Student: What is the target?

Tutor: It is the delta subunit of mitochondrial ATP synthase from Ascomycota, part of the enzyme's central stalk.

Student: Here are the starting sequences.

Target: MNSLRIARAALRVRPTAVRAPLQRRGYAEAVADKIKLSLSLPHQAIYKSQDVVQVNIPAVSGEMGVLANHVPSIEQLKPGLVEVIEESGSNKQYFLSGGFAVVQPGSKLSINAVEGYALEDFSAEAVRAQIAEAQKIVSGGGSQQDIAEAQVELEVLESLQAVLK

Minibinder: DEELEEYIEGFLAGLVQYLSLDTLKIGLRRKRILFELQKDKLSEEDREKTEIAMEAFKDLIEILEEMRRSGRYNQ

Computed backbone of the complex, before any changes:
Amino acid sequence: MNSLRIARAALRVRPTAVRAPLQRRGYAEAVADKIKLSLSLPHQAIYKSQDVVQVNIPAVSGEMGVLANHVPSIEQLKPGLVEVIEESGSNKQYFLSGGFAVVQPGSKLSINAVEGYALEDFSAEAVRAQIAEAQKIVSGGGSQQDIAEAQVELEVLESLQAVLK
Amino acid sequence: DEELEEYIEGFLAGLVQYLSLDTLKIGLRRKRILFELQKDKLSEEDREKTEIAMEAFKDLIEILEEMRRSGRYNQ
């Protein structure tokens, strides 16, 4: 991967999220009882503009439910659950490590997560083991940089453990 | 894999627009530990894609740090 090319793309070509949202909000979509969800990771999309009933997100400003016709907003995400209530009634839960969410006119929601996995795919035992390892380092098991990194790890792991219960 | 690289580049461009460099650095550490928890369940293809994305993420952070030190980026 060409690192200089990545930096140019990141800084030059990225359209702002507020640019050119068309005034199509609610035109003929009064039946917008659904949200078009896009949920993306750096290497793949989990949802690709798919109709869902509701999405709950762990915004830094507070837990937030997004339904059809939600006002436009931009939210930074903290580690936590994104819950997707699908048209079938299924509730899918993903633990995201952070990212951002953009609510656009026309009942569109885009979530770009730094990382995420289905909550059911995590092992509580594996999470406990990783917490123990991070705690050893935080308690003075390394350099100052090692301790700072372990603290970041410990915080996200504890957030994950809290929702696995 | 030119498609994958273009996808990753577009995604990272989005992250830089909304997240600070310090938030991105924390994000990469979080990404690594969550990947460690999941890598044995992922397909070989998904592991490889995730690793490619993590390397691109690291490269972006290094470039942004250098740009901040030289005064070309202040986030």

Where is the site?

Tutor: The binder's three helices cover the target's N-terminal helix, strands and loops around P42, F100 and Y117, and the C-terminal helices. Every structure and effect here is inferred from prediction, with nothing measured.

Student: Each mutant is compared with the best design so far, the template. What does F11L/R30V do?

Tutor: It is computed to be strongly unfavorable. In helix 1, leucine keeps the target's P42 and N112 but loses S40 and L41. In helix 2, valine gives up the target's P79 and a hydrogen bond to the S97 backbone. Either shorter side chain could be responsible.

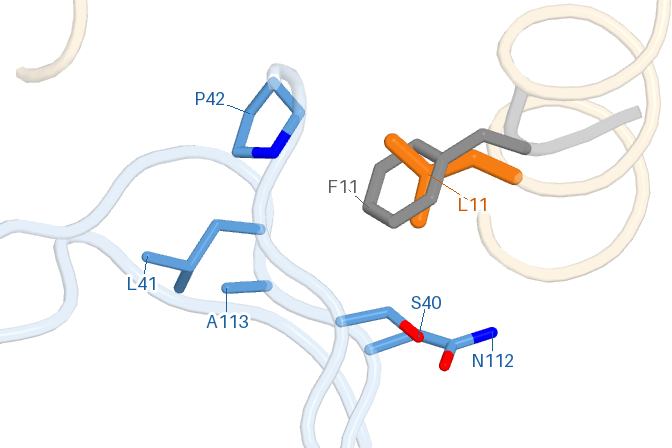
F11L beside target S40, L41, P42 and N112, with the old side chain gray, the new orange and target residues blue. Only one of the repeated predictions is pictured each time, with dashes for its possible hydrogen bonds; the discussion ignores those that don't recur across predictions.

Student: And Q38E/Y73I?

Tutor: This too is computed to be strongly unfavorable. In helix 2, Q38 hydrogen-bonds to the target's D121 backbone. Glutamate loses that bond and sits near D121's negative charge, suggesting repulsion. Loop position 73 has no steady contact before or after.

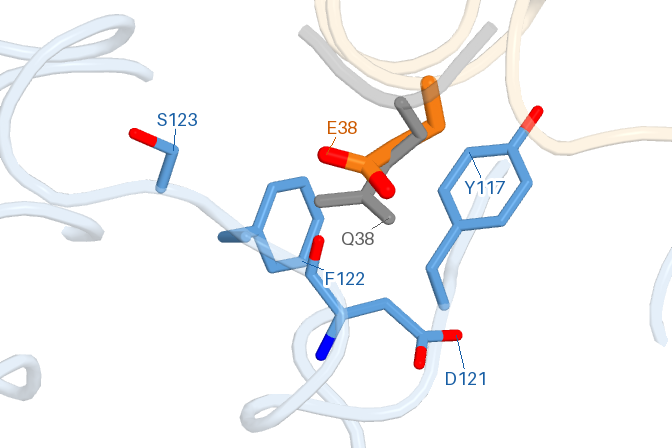
Q38E beside target Y117, D121 and F122.

Student: What about R29I/Q38M?

Tutor: The pair is computed to be favorable and becomes the template. I29, in helix 2, still touches the target's E149 and V152, giving up E153 and arginine's salt bridge to E149. M38 lies against target Y117, D121 and F122 without the hydrogen bond. Nonpolar packing may suit these spots, but neither swap is isolated.

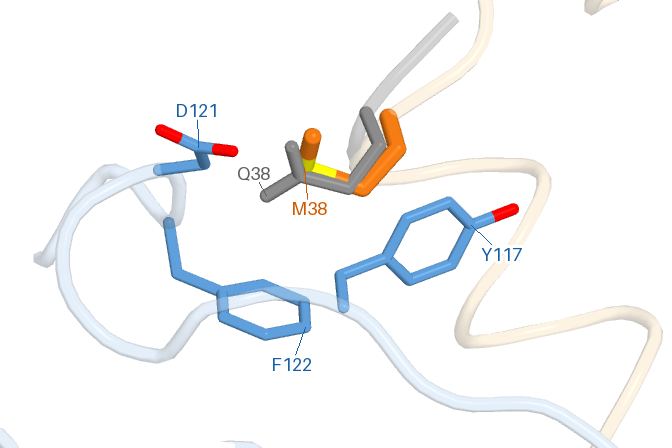
Q38M beside target Y117, D121 and F122.

Student: How does E5K/L34Q fare?

Tutor: It is computed to be highly unfavorable. In helix 2, glutamine gains a hydrogen bond to the target's S97 but loses F122, and a polar amide probably suits this aromatic patch less than leucine. In helix 1, position 5 leaves target I6 and only grazes M1.

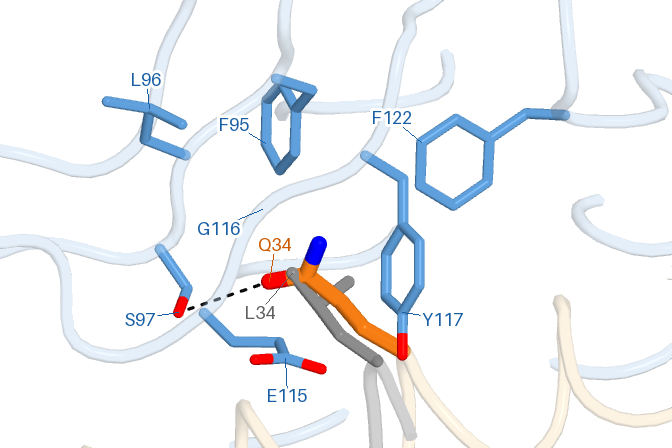
L34Q among target F95, S97, Y117 and F122.

Student: And Y7R/I33A?

Tutor: This mutant is computed to be favorable, making it the new template. In helix 1, Y7 hydrogen-bonds to the target backbone at L41, Q44 and A45, whereas arginine just brushes P42. In helix 2, alanine keeps target E153 but drops Q130 and L157. Those losses don't explain the gain, though small contacts shift along the target's N-terminal helix.

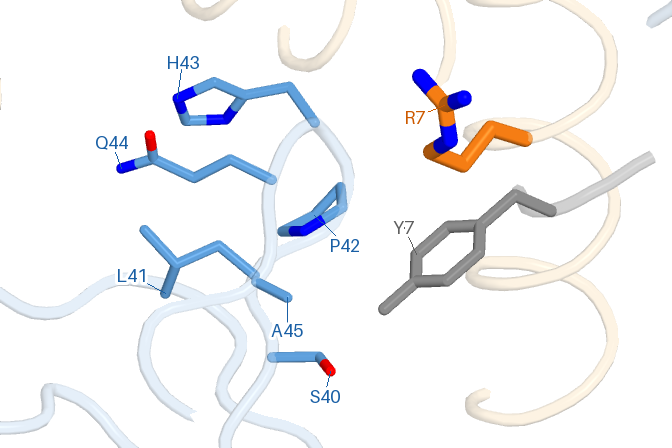
Y7R beside target L41, P42, H43 and Q44.

Student: What happens with I29F/L42F?

Tutor: The swaps are computed to be strongly unfavorable. F29 still meets the target's E149 and V152, and F42, in the loop after helix 2, still meets Y117. The rings may be too bulky, but the contacts show no clear cause.

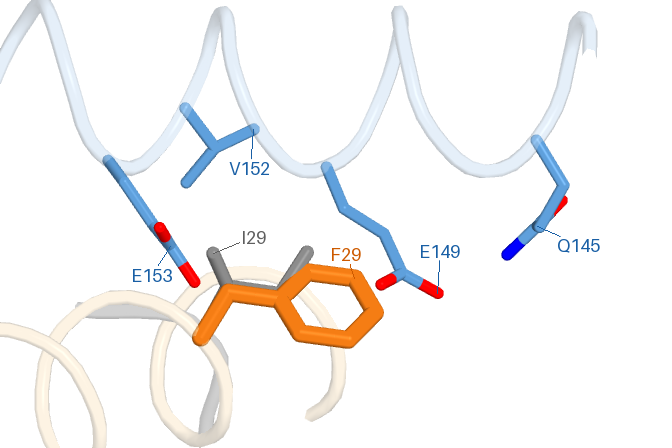
I29F beside target E149, V152 and E153.

Student: And A13L/K49D?

Tutor: It is computed to be neutral, so the template stays. In helix 1, position 13 goes from grazing the target's I6 to resting on A9. In helix 3, position 49 touches target H43 with either charge, suggesting that charge matters little there.

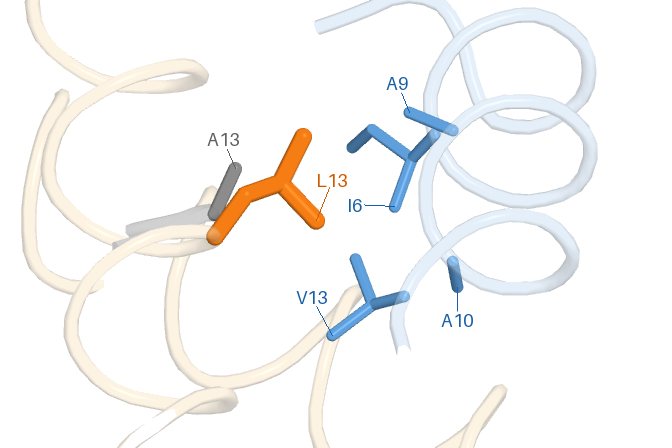
A13L beside target I6, A9 and A10.

Student: What does L15I/A56F give?

Tutor: Little change is computed. In helix 1, isoleucine keeps the target's F100 but not V114. In helix 3, alanine touches target M1, while phenylalanine finds no steady partner, so its extra surface seems unused.

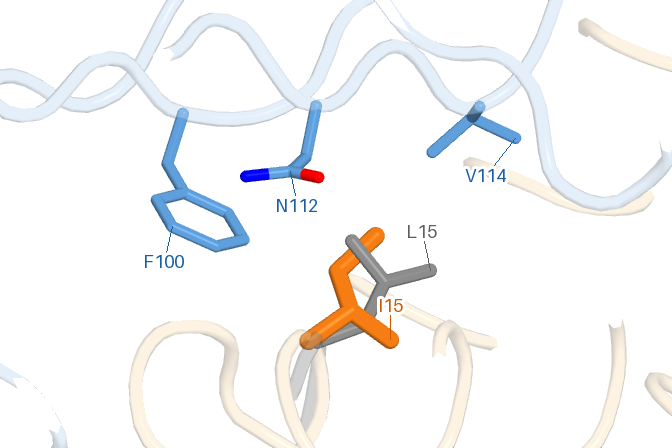
L15I beside target F100, N112 and V114.

Student: How about L42Y/A53S?

Tutor: That is computed to be unfavorable. Tyrosine keeps leucine's contact with the target's Y117 and even adds a hydrogen bond. Position 53, in helix 3, remains marginal near target P42. Both aromatics at binder position 42 appear in poorer mutants, hinting that leucine fits better, though each has a companion swap.

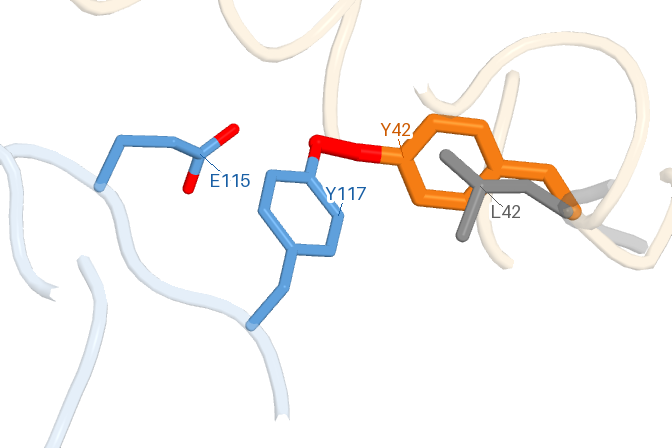
L42Y beside target E115 and Y117.

Student: And K31H/L37D, both in helix 2?

Tutor: They are computed to be very unfavorable, and the pose shifts. Histidine touches the target's P42, abandoning lysine's salt bridge to E115 and hydrogen bond to the V114 backbone. Aspartate loses all of leucine's contacts with target F122, A126, V127, Q130 and L157, plausibly because burying a charge there is costly.

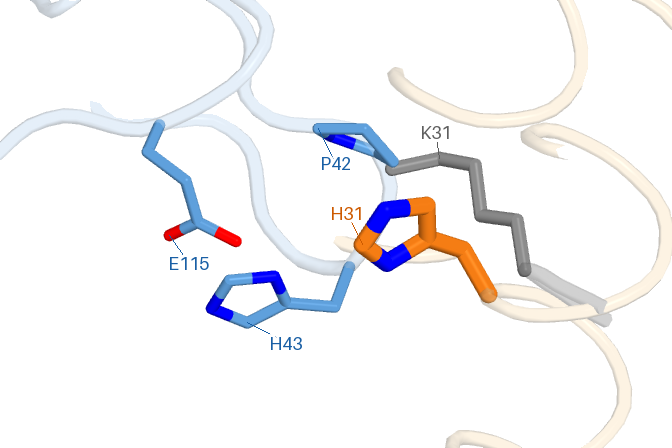
K31H near target P42, H43 and E115, with the old binder laid onto the new pose.

Student: What does M38Q/T50V do?

Tutor: The effect is computed to be neutral. Glutamine restores the hydrogen bond to the target's D121 backbone, while valine, in helix 3, exchanges threonine's hydrogen bond to target H43 for packing. Either one offsets the other, or neither bond matters much.

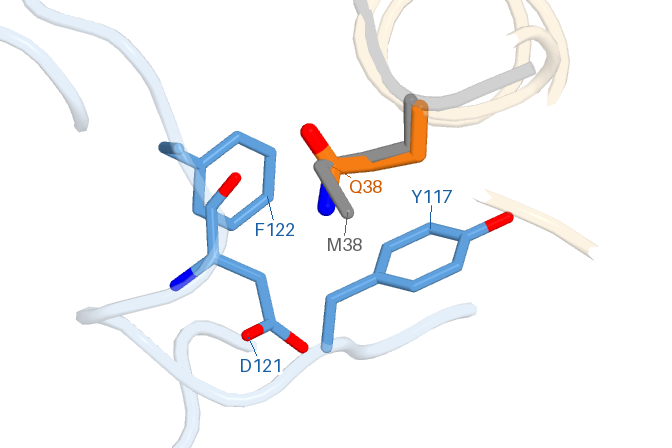
M38Q beside target Y117, D121 and F122.

Student: And Y18R/A33I?

Tutor: It is computed to be about level with the template. In helix 1, arginine keeps the target's F100 but loses I74, while I33 regains target Q130 and L157. The effects may cancel, so this doesn't settle which residue position 33 prefers.

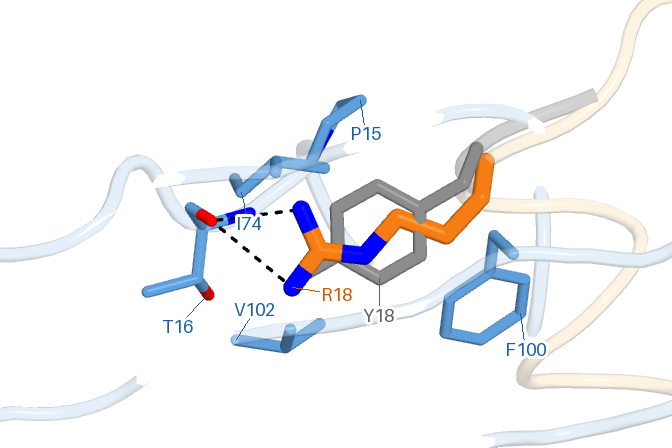
Y18R beside target I74, F100 and V102.

Student: What of I63V/Q75R?

Tutor: No real change is computed. In helix 3, valine keeps the target's S3 and trades A7 for L4, a similar small contact. The binder's last residue, previously without a steady partner, only skims target A10 and L11 as arginine.

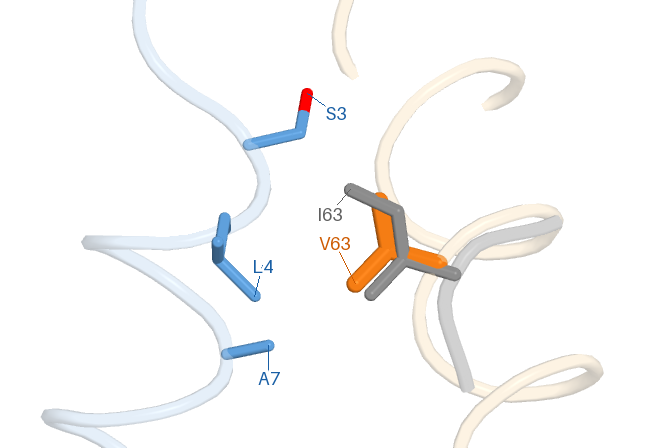
I63V beside target S3, L4 and A7.

Student: And E5Y/L19N?

Tutor: This pair is computed to be neutral. Position 5 moves from the target's M1 to I6, and position 19, just past helix 1, loosens its contact with target Q76. Both seem tolerant of different chemistry.

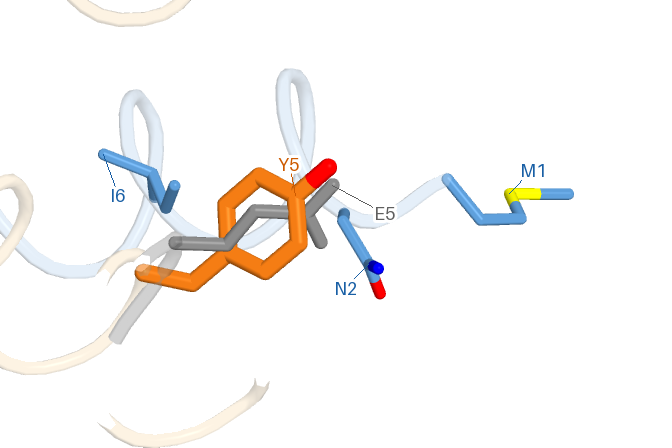
E5Y beside target M1, N2 and I6.

Student: How does K31M/L37I fare?

Tutor: It is computed to be unfavorable. Methionine still rests on the target's V114 and E115 but cannot make lysine's hydrogen bond or salt bridge. Isoleucine stays nonpolar yet loses target A126 and L157. Charge at 31, shape at 37, or both may matter.

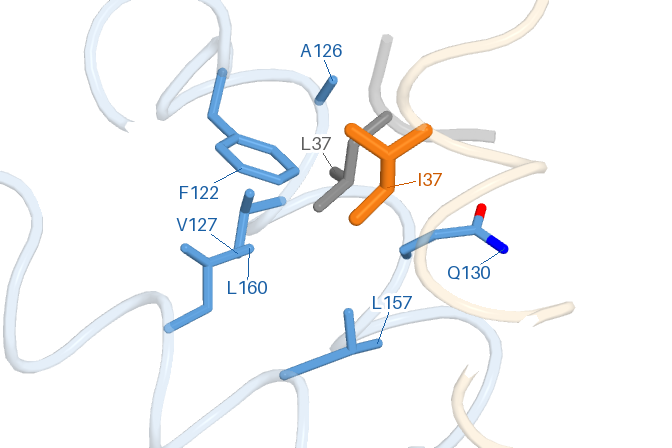
L37I among target F122, A126, V127 and L157.

Student: And E36N/M38Q?

Tutor: The outcome is computed to be essentially unchanged. Position 36, in helix 2, grazes the target's Q130 either way, and Q38 again bonds to the D121 backbone. With glutamine tolerated twice, the earlier gain may owe more to R29I than to Q38M.

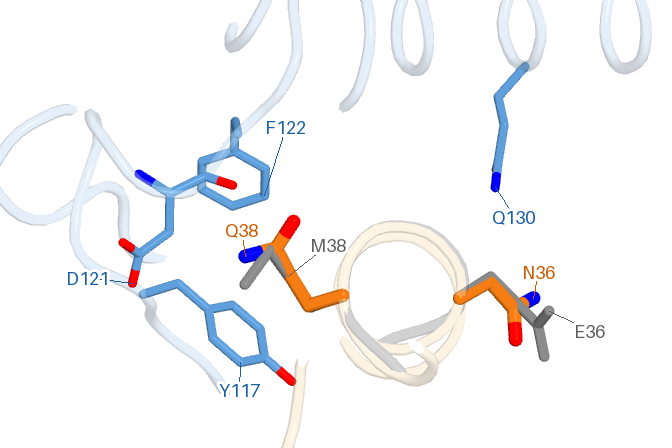
M38Q and E36N beside target Y117, D121, F122 and Q130.

Student: What does R7D/R30A do?

Tutor: It is computed to be unfavorable. Aspartate loses arginine's faint touch on the target's P42. A30 keeps target S97 and V156 but, like valine earlier, misses P79. Length at 30 probably helps, though neither swap there is tested alone.

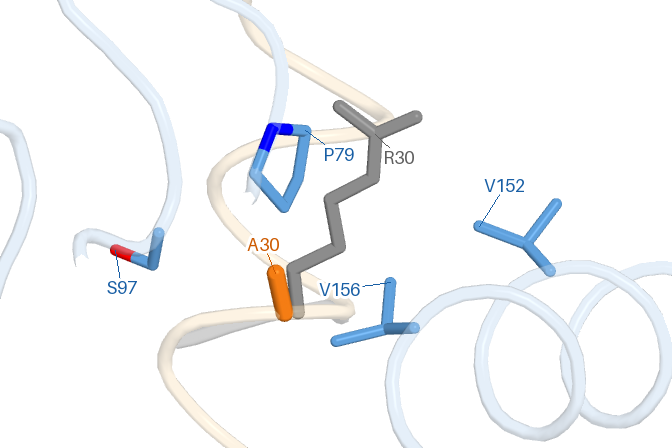
R30A beside target P79, S97 and V156.

Student: Which design is best overall?

Tutor: The template carrying Y7R/R29I/I33A/Q38M is computed to be favorable relative to the start, with a confidently predicted interface.

Its sequence is: DEELEERIEGFLAGLVQYLSLDTLKIGLIRKRALFELMKDKLSEEDREKTEIAMEAFKDLIEILEEMRRSGRYNQ

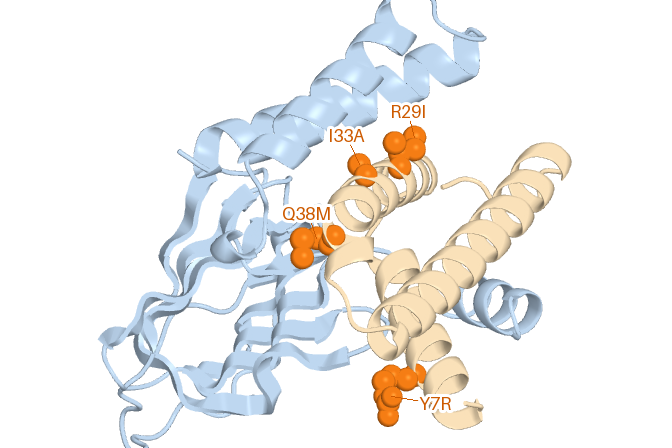
The final complex, with the target pale blue, the binder pale orange and side chains differing from the start as orange spheres.

Student: So what does this target want from a binder?

Tutor: Paired swaps make single assignments tentative, but the predictions favor an interface centered on helix 2. Binder L34 and L37 supply nonpolar packing around the target's F95, Y117, F122 and V127. K31 offers a positive charge to target E115, and the long R30 reaches target P79. Isoleucine suits position 29, against target V152, and methionine or glutamine suits 38. Nearby, the predictions favor keeping binder L42 against target Y117 and, in helix 1, F11 against target L41 and P42.

The best design also has R7 and A33, for reasons the contacts leave open, while peripheral binder positions such as 13, 49 and 63 look permissive. The predictions argue against polar residues at 34 or 37, an acid at 38, aromatics at 29 or 42, shorter side chains at 11 or 30, and losing the lysine at 31.